A binder for this SMI1/KNR4 family protein from Micromonosporaceae faces a mixed surface, where aromatic and aliphatic side chains lie among charged groups and exposed loop backbone. It must cover the greasy parts without stranding the polar ones. All structures and outcomes here are computed predictions, and no binding has been measured.

Target: MSYQLSAVVADAALLAEQTGELDHAVLGELRQDFALLPVTPQLVAELTGALPDFSVADRDAEHPFHLVLSPALSEVLARWSRQGPVAYLEAEFFGGVGYQSAAVWLGGTLSWGPRLDTAFDGPRTEWPLNAALVRLGAEPGAWIDPFAELGLHVERSTEGWLAHGRRRLSADYWDELAEEWEDRQSSG

Starting design, a helical minibinder: MSELEKLAEEVIEEVKEELGEEVPEKWKEEMAERIRKAKTPEEIREIGLIYLNSPPPASYFER

Backbone model:
Amino acid sequence: MSYQLSAVVADAALLAEQTGELDHAVLGELRQDFALLPVTPQLVAELTGALPDFSVADRDAEHPFHLVLSPALSEVLARWSRQGPVAYLEAEFFGGVGYQSAAVWLGGTLSWGPRLDTAFDGPRTEWPLNAALVRLGAEPGAWIDPFAELGLHVERSTEGWLAHGRRRLSADYWDELAEEWEDRQSSG
Amino acid sequence: MSELEKLAEEVIEEVKEELGEEVPEKWKEEMAERIRKAKTPEEIREIGLIYLNSPPPASYFER
């Protein structure tokens, strides 16, 4: 069993506003009013109009992500970032082997990164996911790092976060429908 | 042994089994120490998930 994530993280209200009309956007709830947007081939195709390329196997400073971050996708993230900082995160981990990579957009431009780490021999605060989350405004707490503080450990995969968000979306939909029905009964 | 202590040991064992042999013993024992100090069932489970889904530092690995 491995951890494997490709996701956008930002303020929950920002992501809800930017993705509300997207068919393939599903938001997972994080702590501290952040949300996680799993980045799937379907979402990338919807955002960019082109098939995504998840083919980078040997990541390095020039290609820090498994996903080829197209100009079109980068422009979407930059545009969203005019409302607040927006991070794209990748992590893969099995048996202590893997990578983290991250980049942050703010104010319409790439403001930090990309950063790639495959060694994990420096401080946990310097690991790409943690560094990106701090730049989003994650506050410290009792847990070992910002990754843990926001709850990124709750699911192990992009697909797991999709399922997590779908369960919440379905519950919210039915709750809202029930509230509308109750309001009509009480207003009569 | 209290119910909380029983839960702690159950979660420790389950997470150690899921992590497997390639994950350093130091990581597993660090988890166990934190879980045994936990004050609630929710805290026990949260620590377990954190250690299951976070990478150990490179310094914990030995050949």

Each candidate is built on the running best and compared with it. Swaps are always in the binder.

## Candidate 1

Problem: What does P56Y/A58M do in helix 4?

Solution: The calculation disfavors it. Originally, Pro56 rests on the target's Phe93 and Ala58 makes a backbone hydrogen bond with its Phe120. The larger side chains may not fit, but no reliable pose emerges to show this.

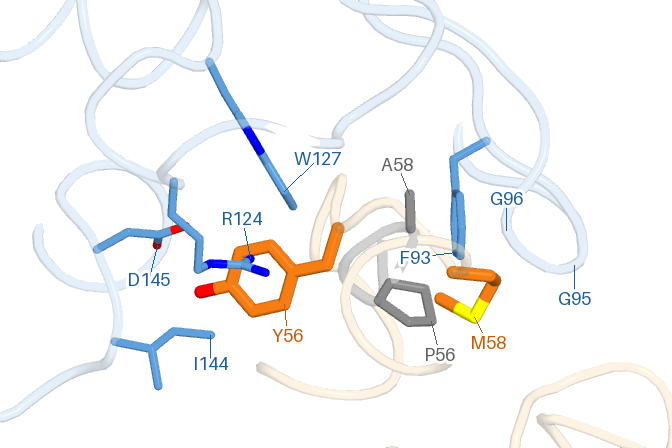
P56Y/A58M overlaid on the earlier pose near target Phe93 and Trp127, with old side chains gray, new ones orange and target residues blue. Dashes in these pictures mark polar contacts in a single prediction; the text counts only contacts that most of the models share.

## Candidate 2

Problem: How does E46S fare in helix 3?

Solution: Predicted affinity falls. Glu46 forms a salt bridge with target Arg31, lies against Trp143 and hydrogen-bonds to His153. Serine probably lacks the reach and charge to replace it, and the placement becomes uncertain.

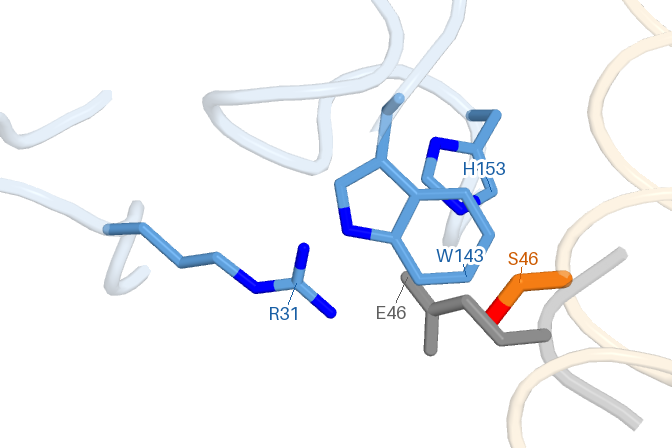
E46S beside target Arg31, Trp143 and His153.

## Candidate 3

Problem: What follows from E18R/I47N/I50T/F61V?

Solution: The modelled interface deteriorates sharply, leaving no dependable pose. Glu18 pairs with target Arg156, the isoleucines cover Trp143, and Phe61 touches Gly96. Charge reversal and lost hydrophobic cover could both contribute.

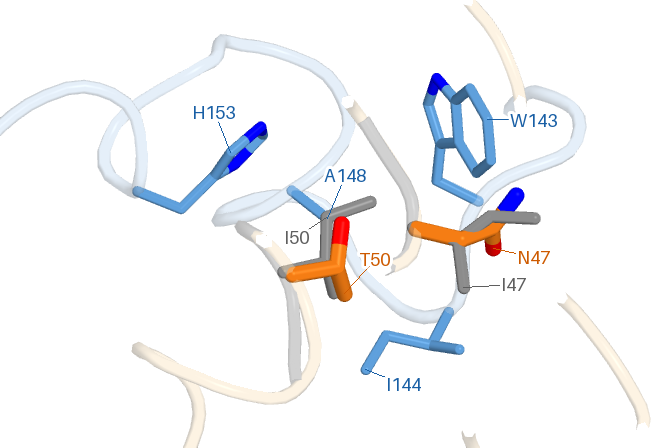
I50T/I47N overlaid on the earlier pose at target Trp143 and Ile144.

## Candidate 4

Problem: How does the model judge I50L/P57Q?

Solution: It is predicted to strengthen binding, and becomes the running best. Leu50 keeps isoleucine's target partners and adds Phe147. Where Pro57 only grazes the target, Gln57 hydrogen-bonds to Arg124 and lies against Trp127. Either swap could be responsible.

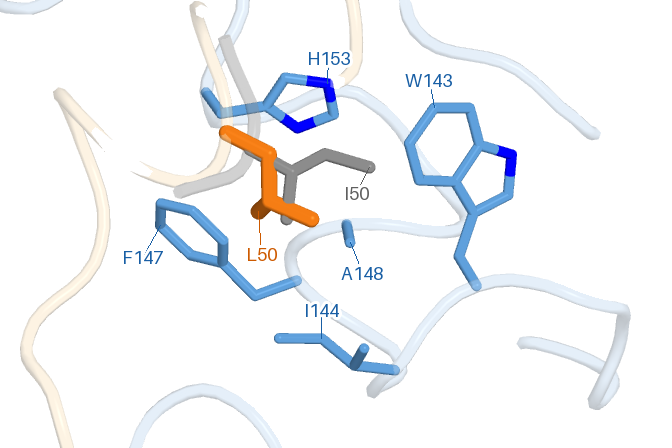
I50L among target Trp143, Ile144, Phe147 and His153.

## Candidate 5

Problem: What does P56Y do alone?

Solution: Predicted affinity drops steeply. Proline makes little contact here, while tyrosine presses against target Arg124 and Ile144. The binder shifts, and its Ser54 and Pro55 lose hydrogen bonds to Arg124, suggesting that the ring lacks room in this setting.

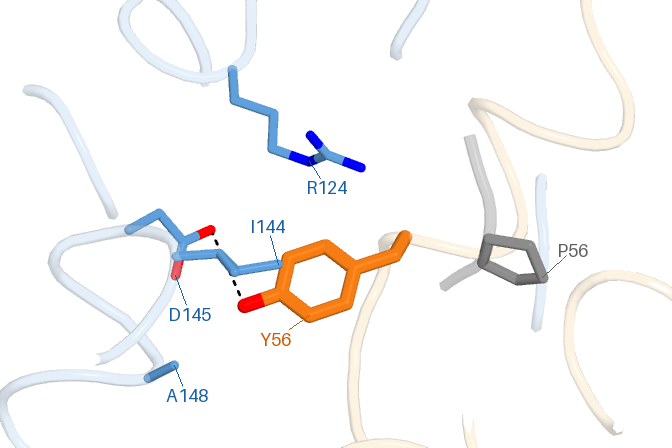
P56Y near target Arg124 and Ile144, with the old binder overlaid on the new pose.

## Candidate 6

Problem: Where does V23E/R34Q/L50Q/N53S lead?

Solution: The design is much less likely to bind, by the model, and finds no settled pose. Val23 and Arg34 are peripheral, so suspicion falls on helix 3. Gln50 brings polarity to a greasy patch, and Ser53 may be too short for asparagine's hydrogen bonds to target His153 and Arg156.

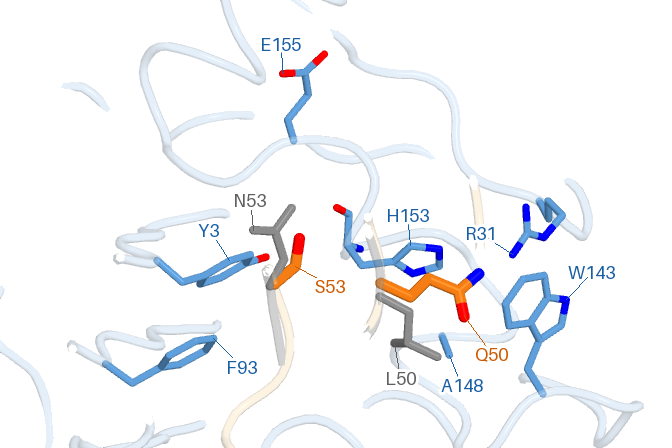
L50Q/N53S overlaid on the earlier pose near target Tyr3, Trp143 and His153.

## Candidate 7

Problem: What is the effect of I47L/A58M?

Solution: The calculation strongly disfavors it. Ile47 sits on target Trp143, and Ala58 lies backbone to backbone with Phe120. Altered branching or added length might disturb these fits, but without a credible pose the cause stays open.

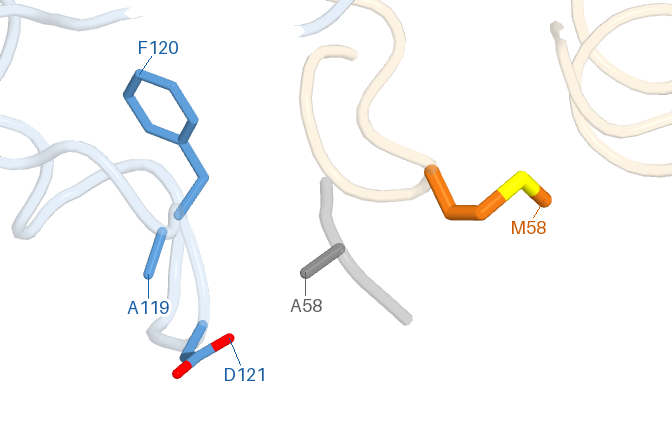
A58M overlaid on the earlier pose beside target Phe120 and Asp121.

## Candidate 8

Problem: What happens with the reversion L50I?

Solution: Predicted affinity rises, giving a new running best. Isoleucine gives up target Phe147 but keeps Trp143, Ile144, Ala148 and His153, while binder Glu43 and Phe61 regain contact. Its shape may seat the helix better. Only P57Q now differs from the start, so that swap appears to explain the earlier gain.

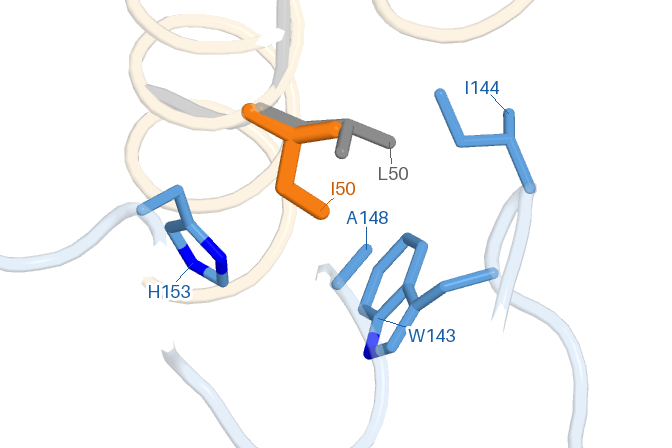
L50I at target Trp143, Ile144, Ala148 and His153, with the old binder overlaid on the new pose.

## Candidate 9

Problem: How does R45H/L49Y/N53D/P56E perform?

Solution: It is predicted to weaken binding greatly, and no trustworthy pose results. Leu49 and Asn53 both meet target His153, and Pro56 touches Gly95. Aspartate cannot donate asparagine's side-chain hydrogen bond to the His153 backbone, one possible cause among several.

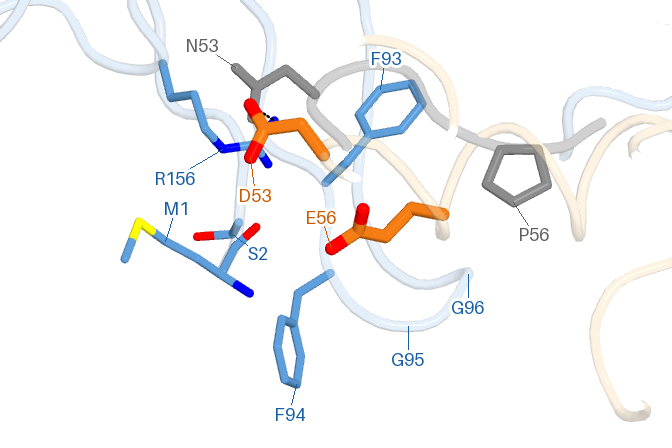
N53D/P56E near target Phe93, Gly95 and Arg156.

## Candidate 10

Problem: What comes of E18H/E46V?

Solution: Predicted affinity falls sharply, with no clear placement. Glu18 only brushes the target here, whereas Glu46 engages Arg31 and His153. Valine offers neither charge nor side-chain hydrogen bonding, so the result is consistent with E46S.

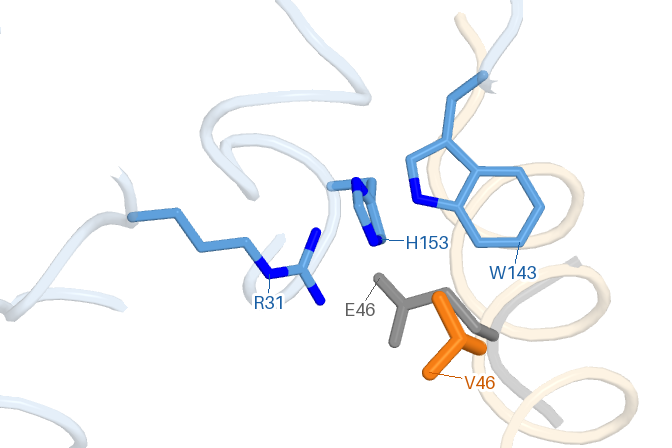
E46V overlaid on the earlier pose at target Arg31, Trp143 and His153.

## Candidate 11

Problem: And E18Q/N53H?

Solution: By the model, binding is far less likely, and the pose is unresolved. With Glu18 marginal, position 53 is the likelier cause. Histidine's ring may miss the geometry that lets asparagine bond to target His153 and Arg156.

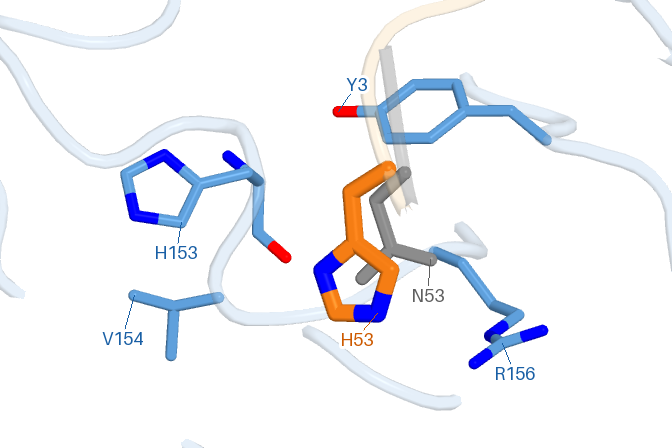
N53H overlaid on the earlier pose among target Tyr3, His153 and Arg156.

## Candidate 12

Problem: What does E43S/L52F bring to helix 3?

Solution: The modelled interface deteriorates. Phe52 leans on target Arg156, which leucine hardly reaches, but Ser43 loses most of glutamate's contact with Trp143. The loss may outweigh the gain, though neither swap is tested alone.

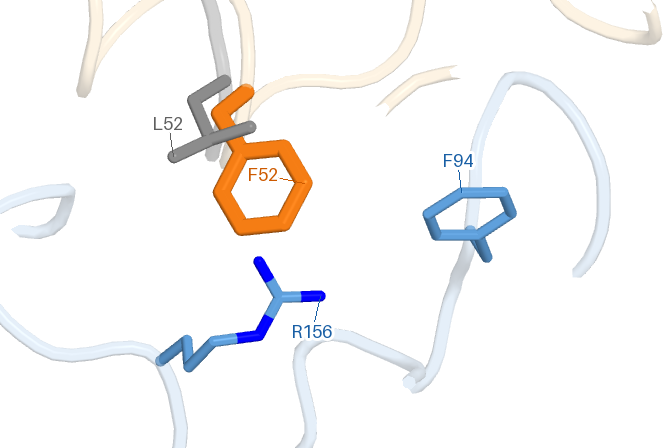
L52F beside target Phe94 and Arg156.

## Candidate 13

Problem: How does W27Y/Y51F/P56Y/A58M turn out?

Solution: The calculation favors it, and it becomes the running best. The pose shifts, and Tyr56 takes over target Arg124 and Ile144 as positions 27 and 51 let go. Met58 trades alanine's backbone hydrogen bond for packing against target Phe93, Gly96, Val97 and Phe120, while Gln57 loses its bond to Arg124.

P56Y and A58M appear earlier only in disfavored candidates. Trimming Trp27 and Tyr51 plausibly makes room for a new arrangement, but the credit belongs to the combination.

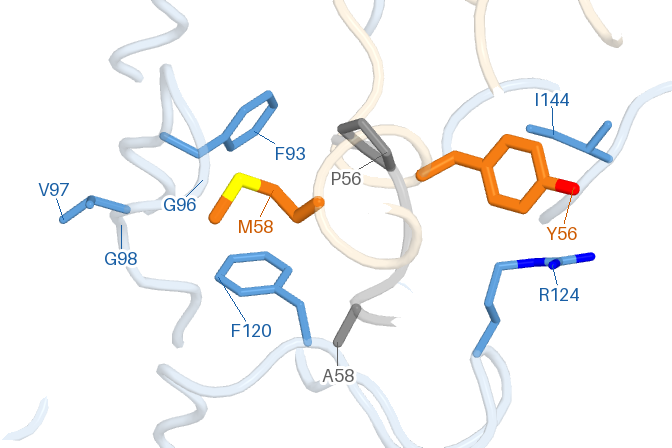
A58M/P56Y among target Phe93, Phe120, Arg124 and Ile144, with the old binder overlaid on the new pose.

## Candidate 14

Problem: What does the model make of R34F/N53R?

Solution: Predicted affinity drops a long way. Phe34 gains contact with target Ile144, and Arg53 keeps the bond to the His153 backbone and reaches Glu180. However, Arg53 also sits near the like-charged Arg156, and binder Tyr56 leaves its partners as the pose moves. Repulsion and displacement may outweigh the additions.

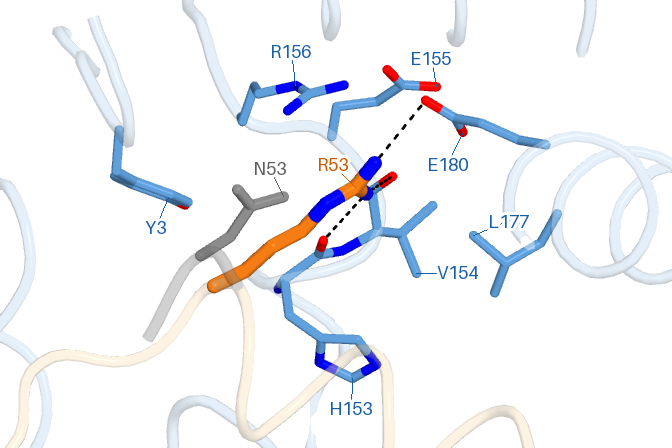
N53R near target His153, Arg156 and Glu180.

## Candidate 15

Problem: What results from E3L/M58Y?

Solution: It is predicted to weaken binding markedly, with no convincing pose. Glu3 has no steady target contact, which points toward position 58. A rigid tyrosine ring may not fit between target Phe93 and Phe120 as flexible methionine does.

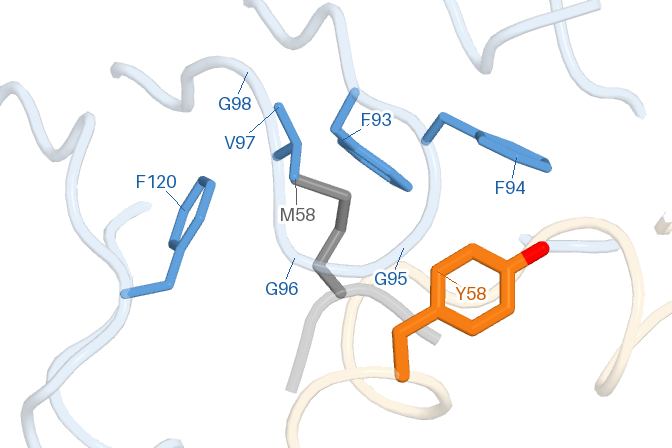
M58Y among target Phe93, Val97 and Phe120.

## Candidate 16

Problem: How does E42H/L49F compare?

Solution: The modelled interface deteriorates badly. Position 42, previously free, meets target Trp174, and position 49 leaves His153 and Val154 for Leu177. The binder shifts and Met58 loses target Phe93, so the new contacts seem to come at the main site's expense.

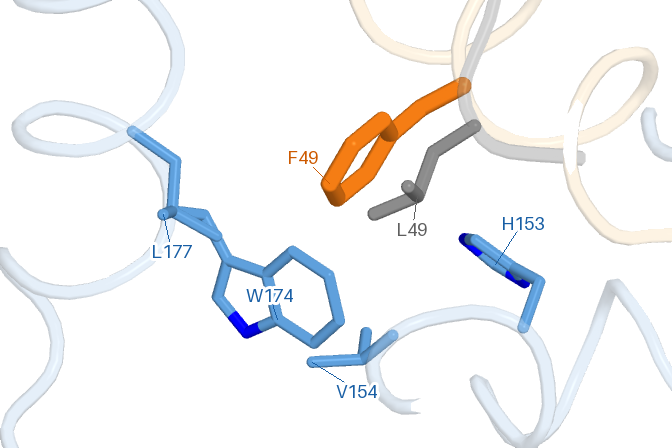
L49F near target His153, Val154 and Leu177.

## What the target wants

The best design is candidate 13, which carries W27Y/Y51F/P56Y/P57Q/A58M and is far more likely to bind than the start, by the model.

Final sequence: MSELEKLAEEVIEEVKEELGEEVPEKYKEEMAERIRKAKTPEEIREIGLIFLNSPYQMSYFER

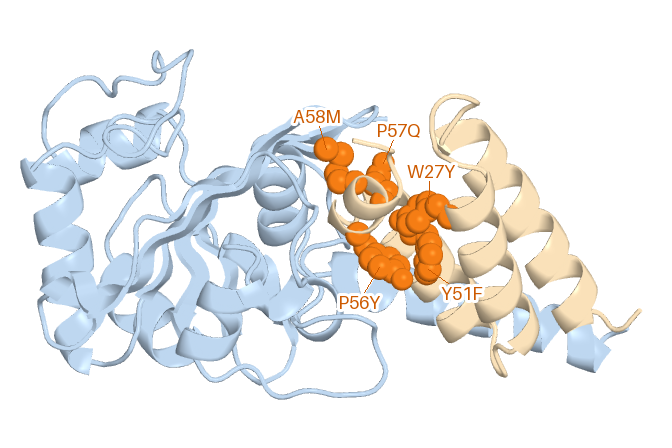
The final complex, with the target pale blue, the binder pale orange and side chains that differ from the start as orange spheres.

On helix 3, the predictions favor Glu46 facing the target's Arg31 and His153, Ile47 and Ile50 covering its Trp143, and Leu49 and the compact, neutral Asn53 meeting its His153. Only the preferences at 46 and 50 rest on single swaps.

On helix 4, they favor Pro55 and a flexible, hydrophobic Met58 against the target's Phe93 and Phe120, with Gln57 alongside. Tyr56 at the target's Arg124 and Ile144 is favored only together with Tyr27, Phe51 and Met58.

The predictions argue against removing the acid at 46, making 50 polar, replacing Asn53, or putting rings at 49 or 58. They also disfavor extra contacts that pull the binder toward the target's Trp174 and Leu177.